Editing a nanobody against a CGNR zinc finger protein

The target was a CGNR zinc finger domain-containing protein from Actinomycetes, or possibly one domain of it.

Target sequence: MTTWTSSNFIGGHPVLDFVNTAGGRTRARDVERLTRWRDALEWAVRAGVLDGTGAARLRGDAGTAEGERAIGDLRAQREALHAYLMAIVEDAEPPADARERVEADIRAAYAHARLSALPNRSAPWDIGVGTAGFGVLGGRIALLSNELLLGPERAQIRLCGACSWMYLDPSPSGRRRWCSMATCGNRAKARRHYDRARRV

Starting nanobody, numbered sequentially along the chain: QVQLVESGGGLVQPGGRLRLSCAASGFTFKYSPMQWYRQSPGTERELVAAISGGFGFTDYGDSVKGRFTISRDNAKTTVYLEMNSLKPEDTATYYCSAGFPDEDYWGRGTQVTVSS

All structures and effects on binding described here were computed, and none was measured.

The first round made Y31F+F57N, and binding was expected to fall sharply relative to the starting design. In the binder's CDR1, Tyr31 had rested against target His13, Pro14 and Leu144 and formed a hydrogen bond to Glu147. In CDR2, Phe57 had covered the target loop from Gly48 to Asp51. The edits removed a hydroxyl from one site and put a small polar amide in place of a ring at the other. The variant could not be placed reliably on the target, and the two effects could not be separated.

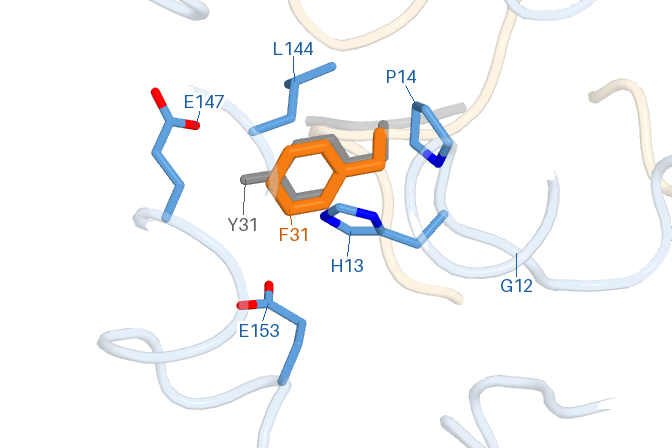
Y31F near target His13, Pro14, Leu144 and Glu147, with the old side chain gray, the new one orange and target residues blue. The close-ups each come from a single predicted structure, whose polar contacts are dashed; a bond that most other predictions lack is treated as absent in the text.

The second round tried F55L+Y105I, and the predicted outcome was a large loss of binding. The binder's Phe55, in CDR2, had lain against target Asp126, Arg140 and Leu144, whereas Tyr105 in CDR3 had no lasting contact. No dependable binding geometry emerged. Leucine may have lacked the broad, flat face needed at position 55, although the second edit could also have contributed.

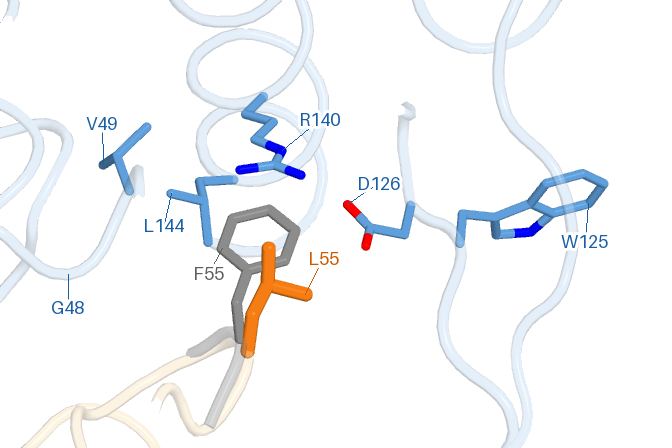
F55L overlaid on the earlier pose, near target Asp126, Arg140 and Leu144.

In the third round, S52E rendered the binder far less potent in the prediction. Its Ser52, in CDR2, had only grazed target Gly48, and the position of the glutamate remained uncertain. A longer side chain may have found too little room beside the target loop.

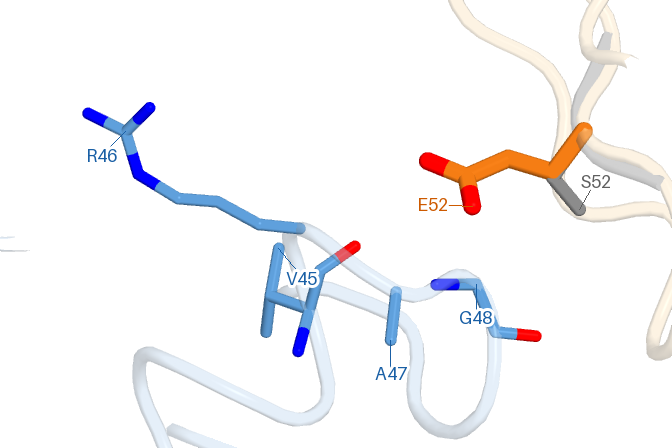
S52E overlaid on the earlier pose, beside target Val45 to Gly48.

With Y31H+F57G+Y105F in the fourth round, binding was expected to drop steeply. Histidine offered a smaller, more polar ring to target His13, Pro14 and Leu144, while glycine removed the whole side chain that had covered target Gly48 to Asp51. The edit at binder position 105 lay outside the steady contacts. The complex was poorly defined, plausibly because two nonpolar contacts had been reduced together.

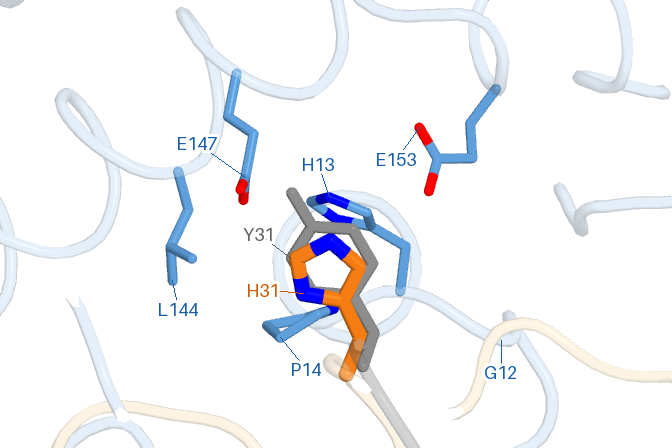
Y31H near target His13, Pro14, Leu144 and Glu147.

The fifth round combined K30N+Y31H+P101L, for a large predicted loss of binding. The binder's Lys30, in CDR1, had formed a salt bridge with target Glu147, which neutral asparagine could not reproduce. Its Pro101, in CDR3, had met target Ser6, Phe9 and Ile10, and leucine would relax the backbone restraint that proline imposes. With Tyr31 also altered and no trustworthy arrangement to inspect, no single edit could be blamed.

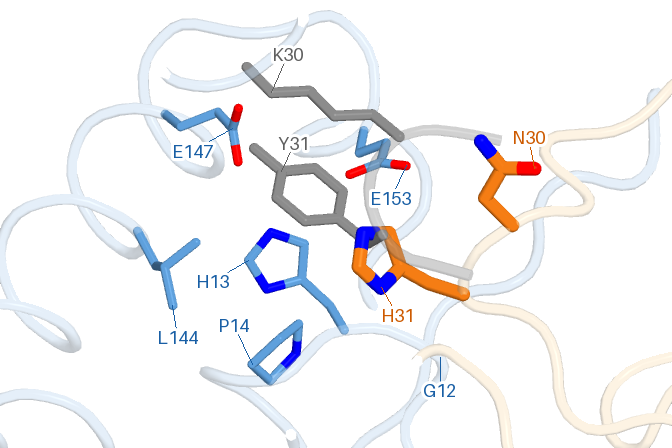
Y31H and K30N near target His13, Pro14, Glu147 and Glu153.

In the sixth round, Y31F+F57L made the binder less potent in the model, though by less than the pair in the first round. Neither variant settled convincingly on the target. Since they differed only at binder position 57, the comparison suggested that leucine replaced the ring against target Gly48 to Asp51 better than asparagine did, perhaps by retaining more nonpolar surface.

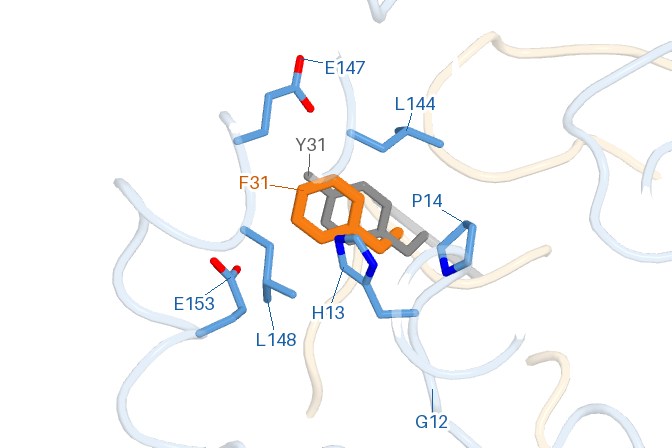
Y31F near target His13, Pro14, Leu144 and Leu148.

After G53V in the seventh round, binding was expected to decrease greatly. The binder's Gly53, in CDR2, had made only glancing contact with target Gly48, and the valine variant had no secure placement. So small a contact did not explain the result. Glycine permits backbone angles that other residues resist, and the loop may have depended on that freedom.

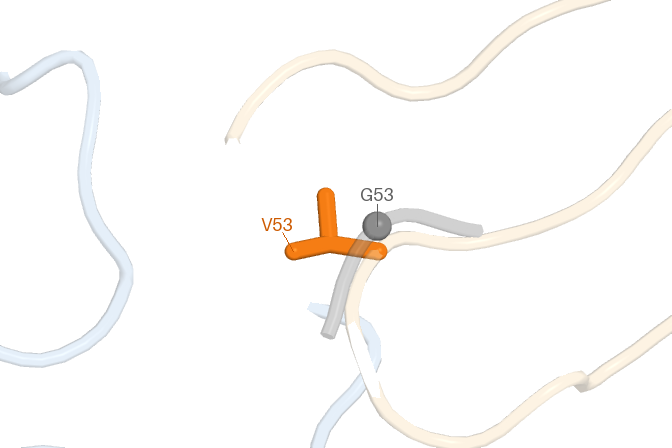
G53V overlaid on the earlier pose, with no target residue close enough to be drawn.

The eighth round tested S52Y, and the computed outcome was a loss of binding, milder than with glutamate. A bulky ring replaced the binder serine that had brushed target Gly48, and the mode of binding was left unresolved. Both substitutions were consistent with limited space, though size alone could not explain why the larger tyrosine cost less.

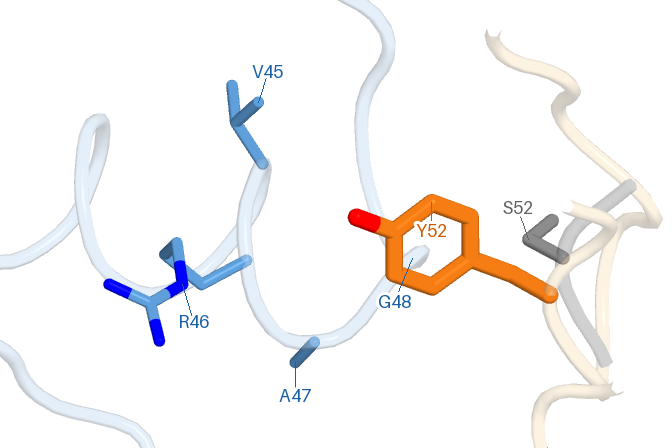
S52Y beside target Val45 to Gly48.

In the ninth round, G53N left the binder much less potent by prediction. Its light touch on target Gly48 gave way to an uncertain fit. A polar side chain had now fared as poorly as a nonpolar one, suggesting that binder position 53 needed the small size or flexibility of glycine.

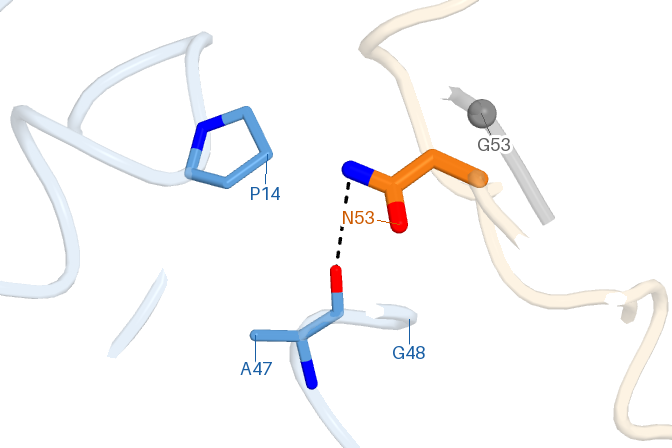
G53N near target Pro14, Ala47 and Gly48.

With K30G+Y31I+Y105L in the tenth round, binding was expected to weaken greatly. The binder lost the lysine that paired with target Glu147 and the ring that lay against His13, Pro14 and Leu144, while the noncontacting Tyr105 also changed. No reliable complex was obtained. Stripping CDR1 of both charge and aromatic surface was a plausible cause, and the starting design remained the running best.

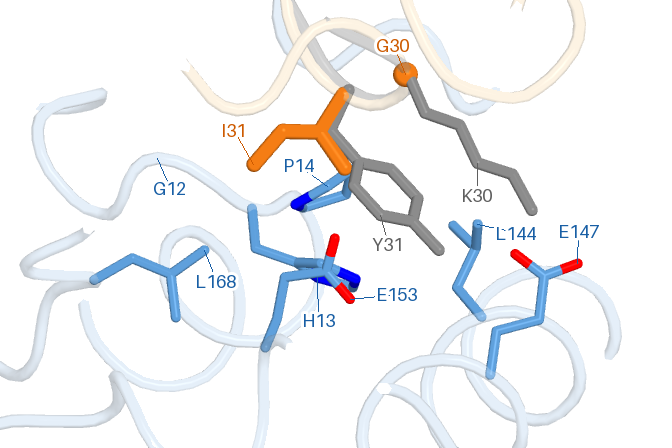
Y31I and K30G overlaid on the earlier pose, near target His13, Pro14, Leu144 and Glu147.

The eleventh round introduced G54F, and the predicted outcome was a gain in binding. The binder's Gly54, in CDR2, had made no steady contact. Phenylalanine reached target Ala123, Leu144 and Glu147, and its backbone formed a hydrogen bond with that of Ala123. The neighboring binder Phe55 also gained contact with target Val49, while Tyr31 lost its hydrogen bond to Glu147. Covering more nonpolar surface around target Leu144 apparently outweighed that loss, and this variant became the running best.

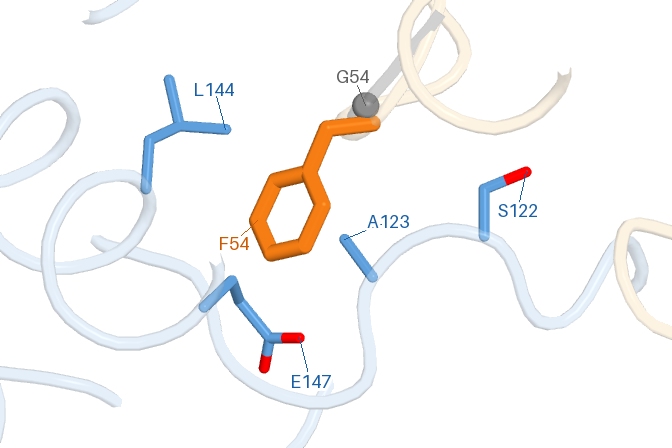
G54F near target Ser122, Ala123, Leu144 and Glu147.

In the twelfth round, T28P+F100H+E103L rendered the binder more potent in the prediction. In CDR1, Thr28 had by then been touching target Glu153 and Leu168, and proline instead lay against Leu168 and Pro170, a nonpolar patch suited to its ring. In CDR3, His100 met target Ser6 and Phe9 where Phe100 had held no steady contact, and Leu103 just reached Ser6 where Glu103 had likewise held none. The gain could not be assigned to any one edit, and all three were carried forward.

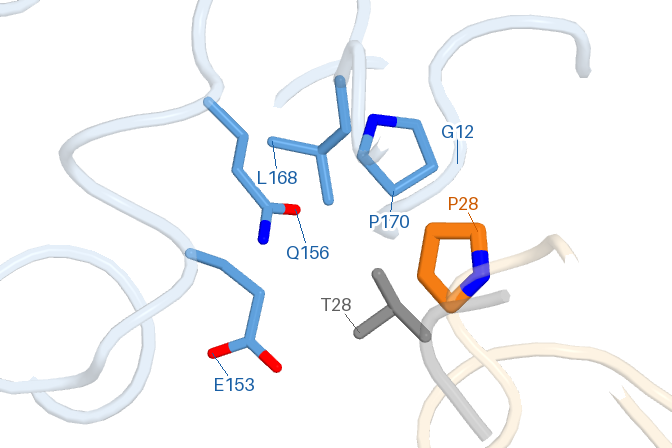
T28P near target Glu153, Leu168 and Pro170.

With F55I+P101A in the thirteenth round, binding was expected to fall far below that of the running best. The binder's Phe55 had been contacting target Val49, Ala123, Asp126, Arg140 and Leu144, with a backbone hydrogen bond to Arg121, whereas Pro101 now only skimmed Ser6. The variant's placement was unreliable. As in the second round, an aliphatic side chain seemed a poor substitute for the ring, although losing proline might also have altered CDR3.

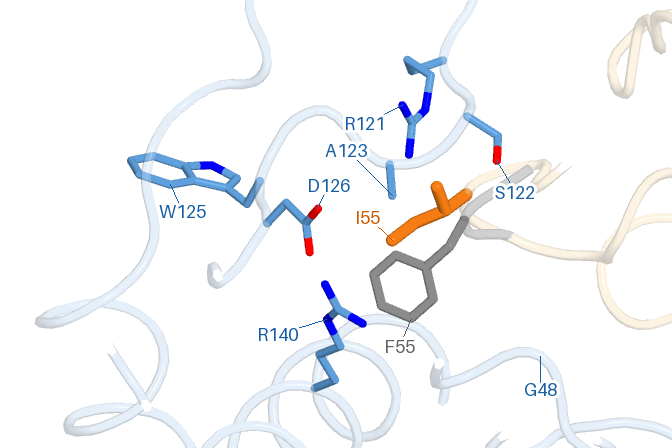
F55I overlaid on the earlier pose, near target Arg121, Ala123, Asp126 and Arg140.

The fourteenth round made S52W+G53S+F54G, with a large predicted loss of binding. It enlarged both binder residues bordering target Gly48. It also removed the ring of Phe54, which had touched target Ala123, Leu144 and Glu147 while its backbone bonded to Ser122. No clear pose remained. Earlier rounds gave reason to suspect each edit, but their shares were unknown.

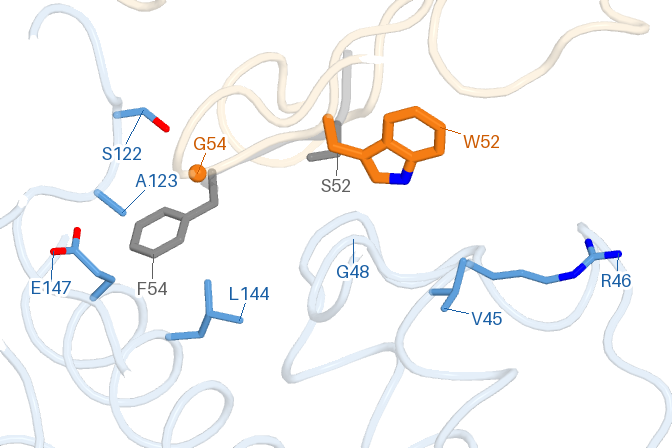
F54G and S52W overlaid on the earlier pose, near target Gly48, Ala123, Leu144 and Glu147.

In the fifteenth round, D102E left the binder's predicted potency about the same. Its Asp102, in CDR3, had come to rest against target Ser6, and the longer glutamate kept no steady contact. The binder's Phe54 also lost its hydrogen bond to target Ser122 and its contact with Ala123. These contacts therefore seemed dispensable, and the edit was not retained.

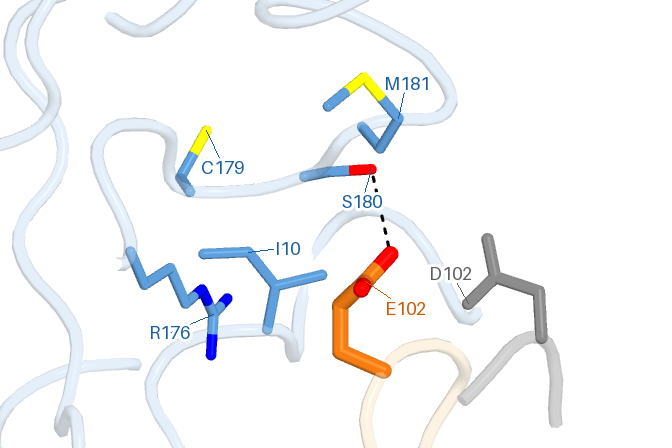
D102E near target Ile10, Ser180 and Met181, with the earlier binder overlaid on the new pose.

With Y31F+D102L in the sixteenth round, binding was expected to increase relative to the running best. The binder's Tyr31 had been touching target His13, Pro14 and Glu153, and phenylalanine kept these contacts while also reaching Leu144 and Glu147. Its missing hydroxyl probably cost little, since the hydrogen bond to Glu147 had already gone. Leu102 kept the contact with target Ser6 without the charge of aspartate. Both edits were retained, with neither isolated as the cause. The earlier losses with Y31F may thus have come from the accompanying replacement of Phe57, or from the different background.

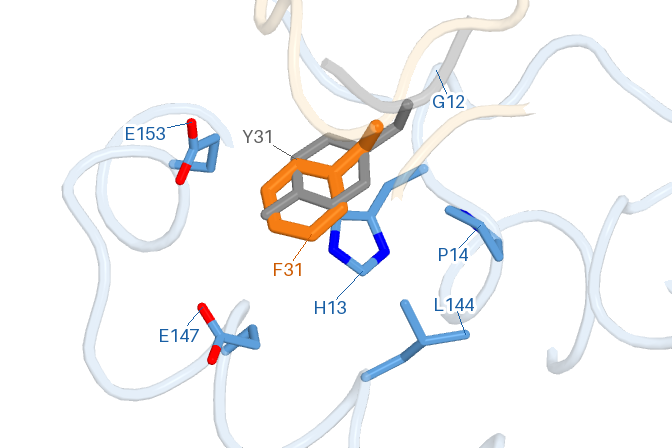
Y31F near target His13, Pro14, Leu144, Glu147 and Glu153.

This variant was the best overall, carrying T28P+Y31F+G54F+F100H+D102L+E103L. It was predicted to bind far better than the starting design, although its modelled interface was only moderately certain.

Final sequence: QVQLVESGGGLVQPGGRLRLSCAASGFPFKFSPMQWYRQSPGTERELVAAISGFFGFTDYGDSVKGRFTISRDNAKTTVYLEMNSLKPEDTATYYCSAGHPLLDYWGRGTQVTVSS

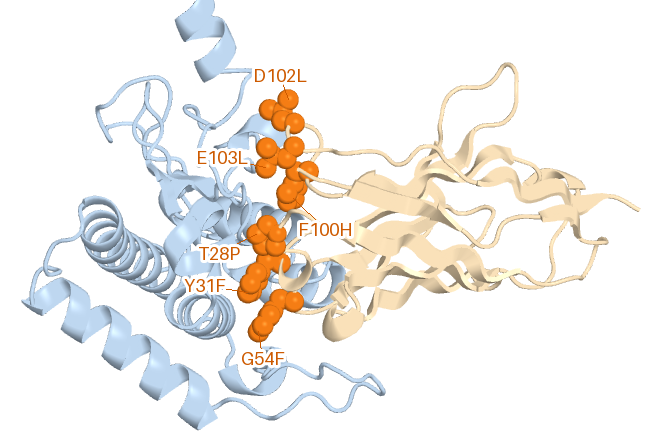
The whole final complex, with the target pale blue, the binder pale orange and side chains that differ from the start shown as orange spheres.

Against this target, the predictions favored an interface built around aromatic rings. Binder Phe31, Phe54 and Phe55 all met target Leu144, with Phe31 extending to His13 and Pro14, and Phe55 to Val49, Asp126 and Arg140. Binder Phe57 covered target Gly48 to Asp51, and Lys30 supplied a positive charge for Glu147. Around this core, the favored design placed Pro28 against target Glu153, Leu168 and Pro170, His100 against Phe9, Leu102 against Ser6 and framework Asn74 against Ser122. Of the retained edits, only the ring at position 54 was supported by a single substitution.

The predictions most clearly disfavored enlarging binder Ser52 or Gly53. They also argued against giving up Lys30, replacing the rings at 55 and 57, or putting histidine or isoleucine at 31, though those changes were only tested in combination. The favored approach was to keep small residues beside target Gly48, preserve the salt bridge and cover the surface around target Leu144 with phenylalanines.